The target is a biliverdin-producing heme oxygenase from Sphingomonadales, possibly a single domain of it.

Target sequence: MIAPSSARQALRRQTASDHDRVDQAYSTFDLRSRAGYRAFLRAQADPFLAVEAAIDRFDPAAILPDWPTRRRADLLREDLSDLGEPEPDPALLEIGAAERALGAIYVLEGSRLGGAMLARSVPPDLPGRFIRSTPAPQRWRTLIGLLDEHLVTPMQRDAAVDAAKEVFALFANSAERQKRTNDVE

Starting antibody Fv, with heavy (HC) and light (LC) chains each numbered sequentially: VH: QVQLVQSGPEVKKPGASVKVSCKASGYTFTKYDISWVRQAPGQGLEWLGWINPKTGNKNYAQKFQGRVTMTTDTSTSTASMELRSLRSDDTAVYYCAREKFVFSFFGDRIQVWFSDPWGQGTLVTVSS VL: DIQMTQSPVSLSASVGDRVTITCRASQSILNYLNWYQQKPGRAPKLLIYYASILHTGGPSRFSGRGSETEFSLTISSLQPEDFATYYCQQVLGSTSTFGQGTKLEIK

Computed backbone of the complex, before any changes:
């Protein structure tokens, strides 16, 4: 096996199974229906809001100056409100280090790349502010460059990988709880 | 076997409308979008738009806004495309295609759609 | 409105030649680019997706590369069955455009 030559490659490879779990959990939501789309947004609400708030409190400006332009929490809250969902109650999380913030941001920004495709599945009369956030190739490319700039040593890369795994687990756990509730109902 | 079978050739006069149908089989029709593409004689491929059979959600290429209507009938697994106010430069083979996804909801993974398979094509000839 | 420009428009080559076809986007499309092969009288067929991934069953002599605005399709050793027209397609977001095509003729 060839060792990763970049921080992006290390993150992708070392979180692959965590990512598989998230994709499997979220693939069961039928985005083409109101109920499935609503469940999909609810599954993201607590983990997304918790992680974005934790990144805000860390204040990553020194390592990612354009972070304020990447926020989507208000869009998600507005969509949930339009769907009649109660206000989310996200946990309080701490990030604690720049490398961990980059790992968390990597996961959140990676989810944006598929937004236009998801929007095609969603009924047109449903709110889509969160999933229709315009793809931002420049933002993604900027982030990838900063990962390589700031995640140079194995210790720095491990910190980012660990944070990314924790974020994936929050999303997967939330989706699995949402599925269990629906099955019982 | 995934198949898209299109309606037969059409000959139309300028100003008329044409409706091309595309019957899908071998997969769950409502799980995938249908796209439409045309090709004038000796020319390249020109994307017209897509439709989501479950929701009716659709998007048309700007050039065709106002002249094209895409619909589906889930009871017959049939997609249809209607082009109005025909002109001689609308003479083309019209294809339907299923849009298939390689997709991940999260992370830095392959997220792309492509057209596979395509229907056999329907020649529409517009002549005065 | 993303425009895709292919070059060359046509070319002739001999069996065994290495052939490269290029596709340029008017703005960055990351890796959201597909390649299709179309033989005369036939519907297009998917060859490569996501700039570089060969579709299942495609011949290994085909490869794609590039990202952002510049992409290429290479045939490492041209075969008689590769006589066709090749199209790139951008698939960034909810709309799409094709390049104008490259016709490959075998001498």

All structures here are predictions, and every statement about binding is computed from their interfaces rather than measured.

## Mutant 1

What does HC R109Y, in CDR-H3, do to the starting design, which serves as the first reference?

Computed binding goes down sharply. HC Arg109 forms salt bridges with target Asp20 and Asp23 and hydrogen-bonds to target His19 and the Ala16 backbone. The mutant cannot be placed reliably, so its contacts are unknown. A rigid, neutral ring may fit this acidic patch poorly.

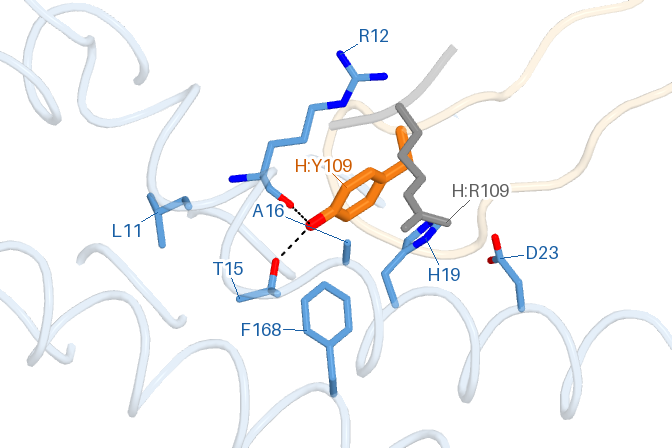
HC R109Y near target Ala16, His19 and Asp23, with the old side chain gray, the new one orange and target residues blue. These views use one predicted model apiece and draw its polar contacts as dashes; a bond that most other predictions lack is treated as absent in the text.

## Mutant 2

How do HC Y32G, F101L and S104L fare together with LC Y32L?

They score far below the reference, with no dependable pose. Originally, HC Tyr32 grazes target Arg32, HC Phe101 rests against target Met117, HC Ser104 hydrogen-bonds to target His19 and Asp23, and LC Tyr32 to the target Leu113 backbone. Leucine cannot make those side-chain hydrogen bonds, but no single substitution can be blamed.

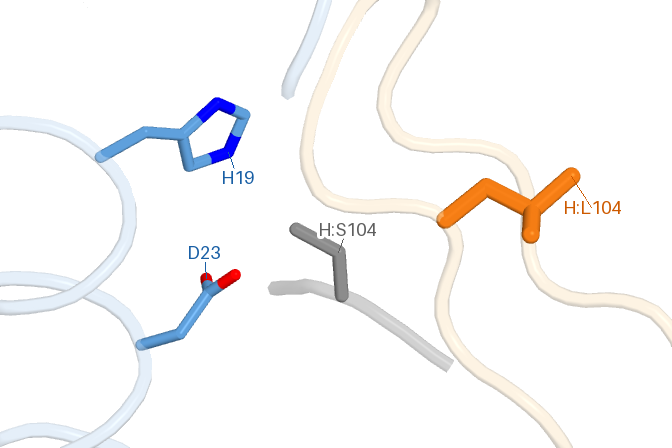
HC S104L, laid onto the reference pose, beside target His19 and Asp23.

## Mutant 3

What follows from combining HC K100E and Q111S with LC I53T and S94L?

Computed binding is essentially unchanged, and the reference stays. HC position 100 and LC position 53 make no lasting contact before or after, and LC position 94 still only brushes target Arg120. HC Gln111 hydrogen-bonds to the target Gly114 backbone, whereas serine just skims target Met117 and Leu118. That bond seems dispensable, though added packing by HC Phe101 and Phe103 may compensate.

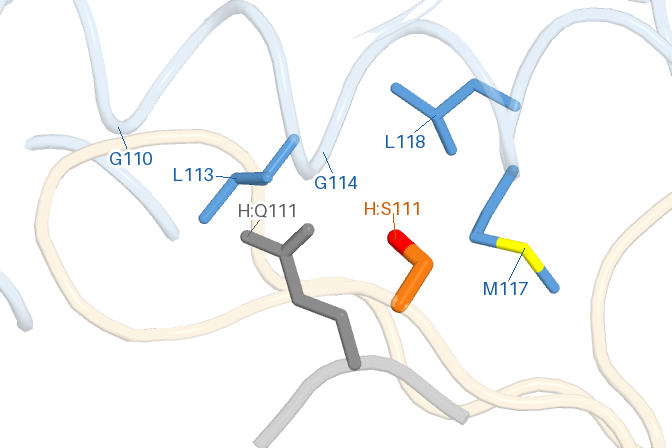
HC Q111S near target Gly114, Met117 and Leu118.

## Mutant 4

What is the effect of HC E99N, at the base of CDR-H3?

It brings a predicted loss. HC Glu99 forms a salt bridge with target Arg120, as does HC Asp33. Asparagine is shorter and uncharged, so it cannot keep that pairing, a likely reason for the loss, although the mutant's pose is uncertain.

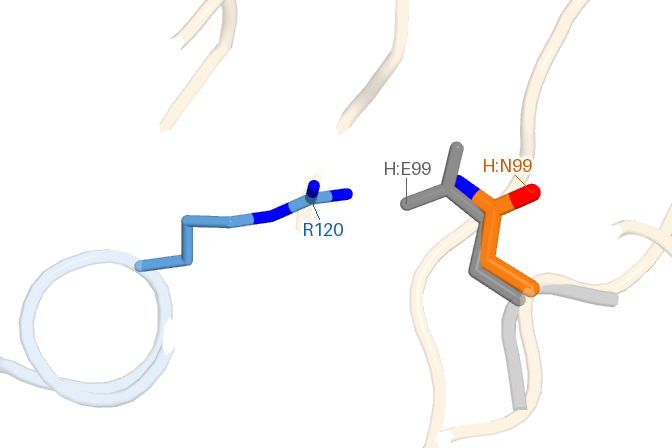
HC E99N beside target Arg120.

## Mutant 5

How does the set of HC T30I, HC F105Y, LC L30F and LC Y32E compare with the reference?

The modelled interaction gets much weaker, and no clear pose emerges. In the reference, HC Thr30 lightly meets target Arg32, HC Phe105 nestles among target Tyr26, Ser27, Phe40 and Leu118, LC Leu30 leans on target Pro137, and LC Tyr32 bonds to the target Leu113 backbone. Added polarity or bulk could disturb these sites, but the effects cannot be separated.

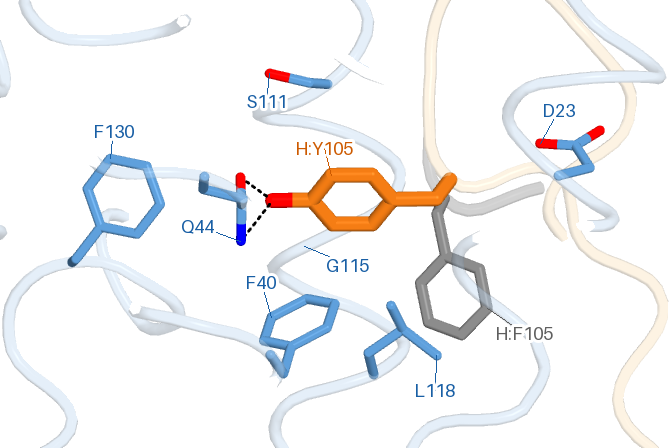
HC F105Y among target Phe40, Gln44, Ser111 and Leu118.

## Mutant 6

What happens when HC K54E reverses a charge in CDR-H2?

The mutant scores below the reference. HC Lys54 pairs with target Asp30 and lies along target Arg32. Glutamate would put like charges side by side at Asp30, which may explain the result, but the new pose is too uncertain to confirm it.

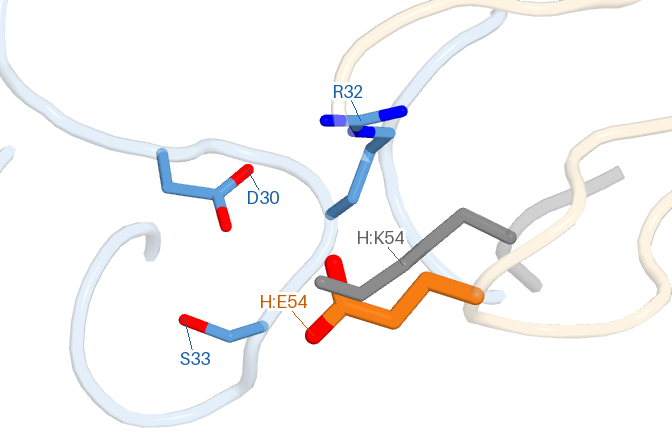
HC K54E near target Asp30 and Arg32.

## Mutant 7

How does HC F105K, in the middle of CDR-H3, affect the prediction?

It is computed to be strongly unfavorable, leaving no trustworthy pose. The HC Phe105 ring occupies a largely nonpolar pocket lined by target Tyr26, Phe40 and Leu118, while its backbone bonds to target Asp23. Lysine probably sacrifices the aromatic packing and brings a charge that is costly to bury.

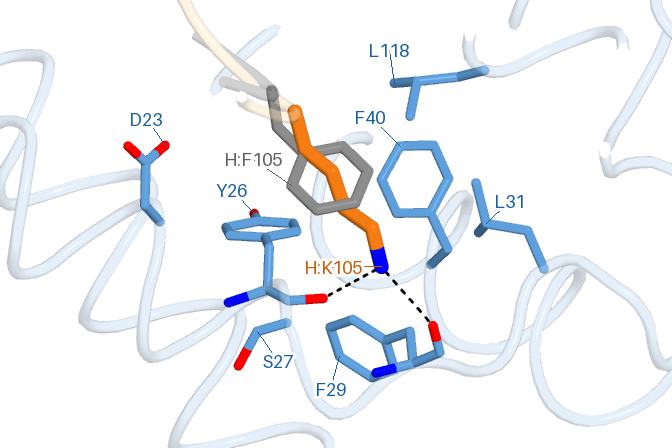
HC F105K among target Asp23, Tyr26, Phe40 and Leu118.

## Mutant 8

What does HC G107R, further along the same loop, do?

The result is a large predicted loss. HC Gly107 makes only glancing contact with target His19, Val107, Gly110 and Ser111. The arginine mutant has no settled position on the target, and a long, charged side chain is plausibly too much for a spot so close to the target's helices.

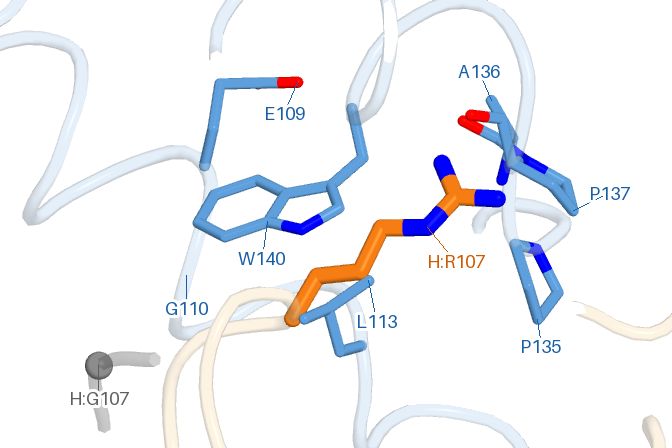
HC G107R, laid onto the reference pose, near target Gly110, Leu113 and Trp140.

## Mutant 9

How does HC Q111F in CDR-H3 fare?

Computed binding goes down steeply, and the pose becomes unreliable. Phenylalanine cannot repeat the hydrogen bond from HC Gln111 to the target Gly114 backbone, but mutant 3 gives up that bond with no net cost. The ring's bulk against the target helix is therefore the likelier problem.

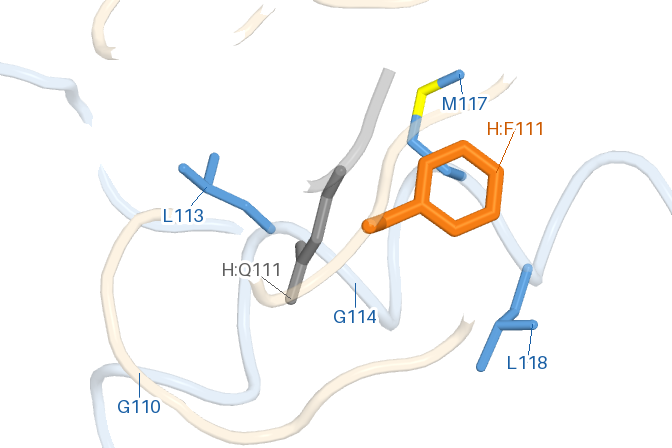
HC Q111F near target Leu113, Gly114 and Met117.

## Mutant 10

What comes of placing an aromatic residue at the base of CDR-H3 with HC E99Y?

The modelled interaction gets weaker. Tyrosine could in principle stack against target Arg120, but no credible pose shows this. As with asparagine, the missing salt bridge from HC Glu99 is the simplest explanation.

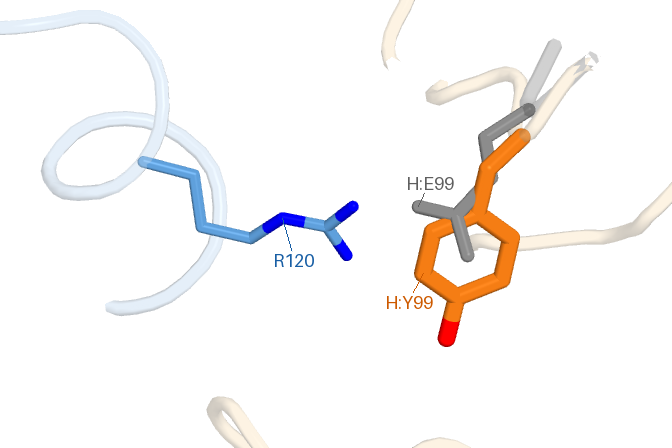
HC E99Y, laid onto the reference pose, beside target Arg120.

## Mutant 11

What is the effect of LC L30E, in CDR-L1?

This mutant scores far below the reference. LC Leu30 makes a nonpolar contact with target Pro137. Although the mutant cannot be positioned with confidence, a carboxylate would be expected to suit that surface poorly, since proline offers it neither a countercharge nor a hydrogen-bond donor.

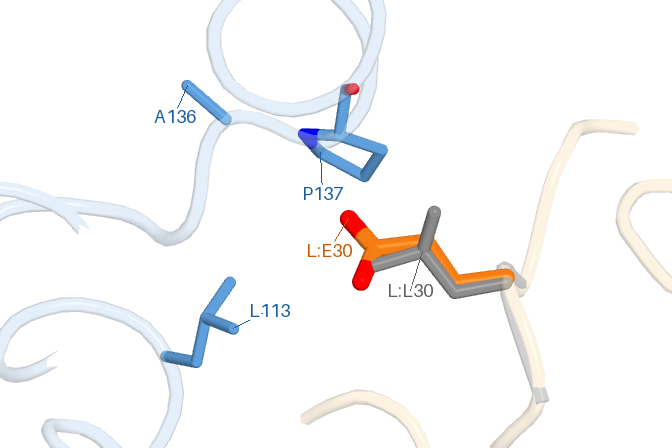
LC L30E, laid onto the reference pose, near target Leu113, Ala136 and Pro137.

## Mutant 12

How does HC E99R compare with the reference?

It is computed to be unfavorable, again with an unresolved pose. A positive charge replaces the salt-bridge partner of target Arg120. Asparagine, tyrosine and arginine all fall short here, suggesting that their shared lack of negative charge matters more than their size.

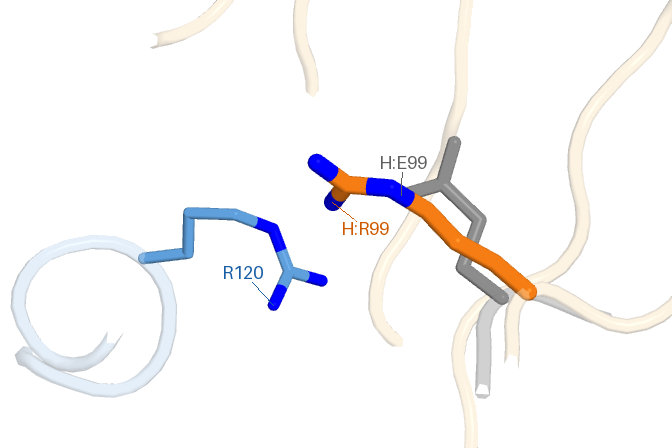
HC E99R beside target Arg120.

## Mutant 13

What happens when HC G107V is paired with LC S94E in CDR-L3?

Computed binding goes up sharply, and this mutant becomes the reference. Where glycine made little contact, HC Val107 fits against target Gly110, Leu113 and Trp140 and forms a backbone-to-backbone hydrogen bond with that Gly110. A compact nonpolar group apparently suits a space that arginine does not. LC Ser94 only grazed target Arg120, whereas glutamate lies against it and forms a salt bridge with target Arg132.

Elsewhere, HC Phe101 and Phe103 gain packing, while HC Ser104 loses its bond to target His19. Both substitutions are carried forward, and neither can take sole credit.

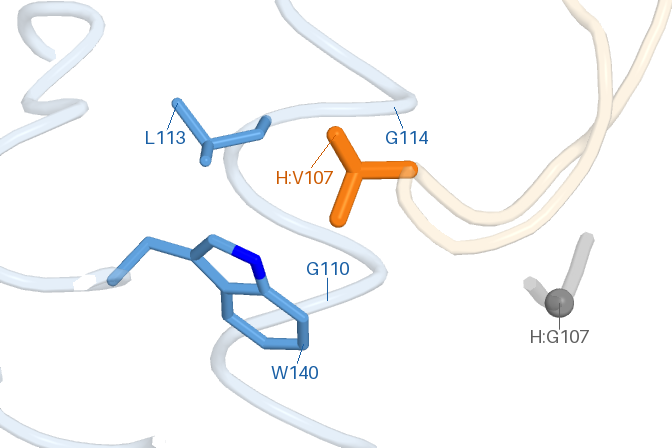
HC G107V near target Gly110, Leu113 and Trp140, with the old binder laid onto the new pose.

## Mutant 14

What does enlarging a CDR-H3 ring with HC F103W do?

It gives a predicted loss. Tryptophan touches the same target residues as phenylalanine: Asp23, Tyr26, Ser27 and Leu118. However, HC Asp108 loses its salt bridge to target Arg12, and HC Gln111 its packing against target Gly114. The larger ring may shift the loop without adding a partner.

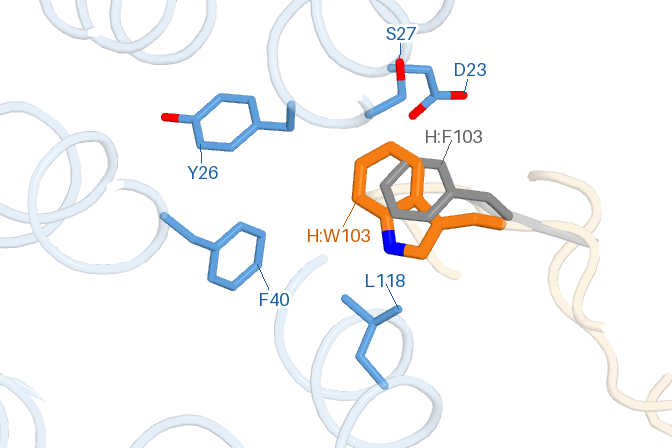
HC F103W against target Asp23, Tyr26, Ser27 and Leu118.

## Mutant 15

How does the reversion HC V107G fare alongside HC R109Y?

The modelled interaction gets far weaker, with no convincing pose. Glycine removes the side chain that meets target Leu113 and Trp140, and tyrosine replaces an arginine that contacts target Ala16, His19 and Asp20. This amounts to mutant 1 plus LC S94E, so that glutamate does not appear to rescue it.

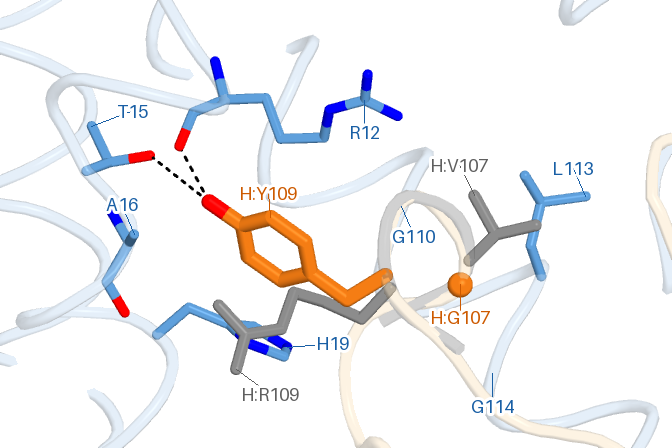
HC R109Y and V107G near target Ala16, His19, Gly110 and Leu113.

## Mutant 16

What follows from LC G93F, in CDR-L3?

It scores above the reference and takes its place. LC Gly93 only skims target Met117 and Arg120, but phenylalanine settles against target Leu113, Ala116, Met117 and Thr134. Covering this mostly nonpolar patch probably drives the predicted gain. HC Arg109 also regains its salt bridge with target Asp23, and LC Glu68 packs against target Arg141.

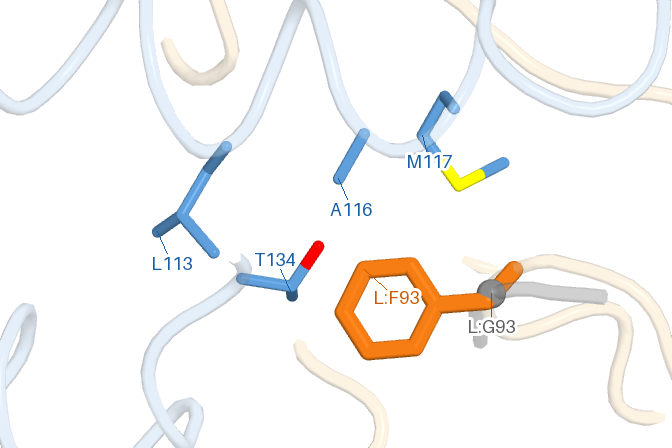
LC G93F against target Leu113, Ala116, Met117 and Thr134.

## Mutant 17

What is the effect of rewriting a stretch of CDR-H3 with HC D108E, R109G, I110P and Q111G?

The set is computed to be favorable and is carried forward. HC Glu108 keeps the aspartate's salt bridges to target Arg8 and Arg12 and its hydrogen bond to target Tyr106, and now also packs against those last two residues. HC Gly109 gives up the salt bridges to target Asp20 and Asp23, HC Gly111 drops the bond to target Gly114, and HC Pro110, like isoleucine, makes no lasting contact.

Nearby, LC Leu30 reaches target Leu113 and LC Phe93 reaches target Pro137. Glycine and proline may let the loop sit better, but the contacts do not fully explain the result or single out a substitution. Since HC Arg109 can be spared here, the predicted loss with tyrosine may owe more to bulk than to missing charge.

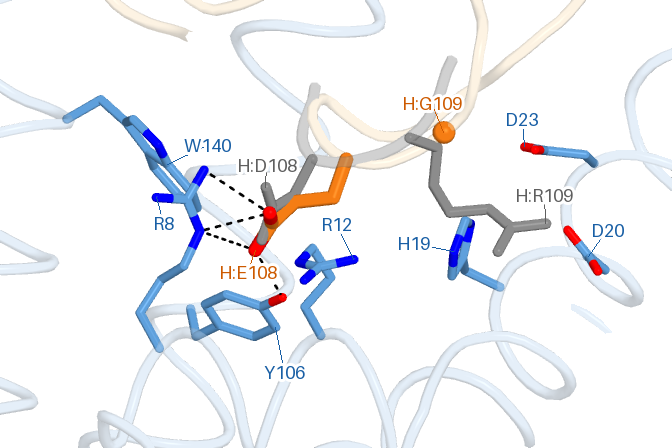
HC D108E and R109G near target Arg8, Arg12, His19, Asp23 and Tyr106.

## The final design

Mutant 17 is the best overall, scoring far above the start with a confidently predicted interface. It carries HC G107V, D108E, R109G, I110P and Q111G, plus LC G93F and S94E.

Final sequence: VH: QVQLVQSGPEVKKPGASVKVSCKASGYTFTKYDISWVRQAPGQGLEWLGWINPKTGNKNYAQKFQGRVTMTTDTSTSTASMELRSLRSDDTAVYYCAREKFVFSFFVEGPGVWFSDPWGQGTLVTVSS VL: DIQMTQSPVSLSASVGDRVTITCRASQSILNYLNWYQQKPGRAPKLLIYYASILHTGGPSRFSGRGSETEFSLTISSLQPEDFATYYCQQVLFETSTFGQGTKLEIK

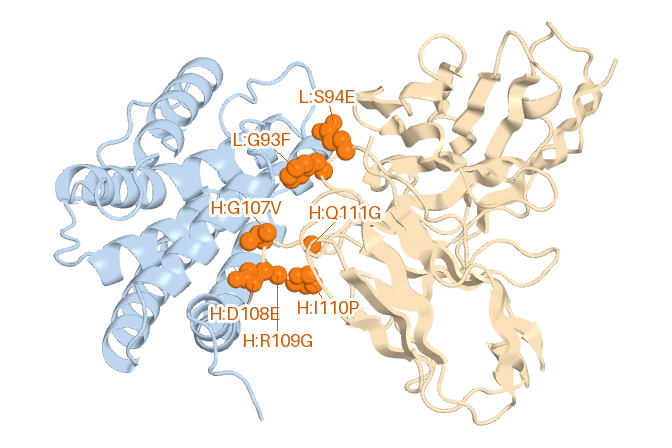
The whole final complex, with the target pale blue, the binder pale orange and side chains that differ from the start as orange spheres.

## What the predictions favor

The predictions favor a CDR-H3 that lays nonpolar side chains against the target's helices. HC Phe103 and Phe105 flank target Tyr26, with the latter reaching target Phe40 and Phe171. HC Phe101 covers target Met117 and Leu118, and HC Phe106, never varied, meets target His19 and Phe168. The surface around target Leu113, Met117, Pro137 and Trp140 suits a compact valine at HC 107, phenylalanine at LC 93 and leucine at LC 30.

Acidic residues are favored opposite the target's arginines: HC Asp33 and Glu99 at Arg120, HC Glu108 at Arg8 and Arg12, and LC Glu68 at Arg141. LC Glu94 stays against target Arg120, though its salt bridge to target Arg132 is absent from the final model.

The predictions argue against removing the acid at HC 99, putting glutamate at HC 54 or LC 30, placing long positive side chains at HC 105 or 107, and enlarging HC 103 to tryptophan. At HC 109 and 111, aromatic rings bring large predicted losses, while glycines are accommodated within the rewritten loop.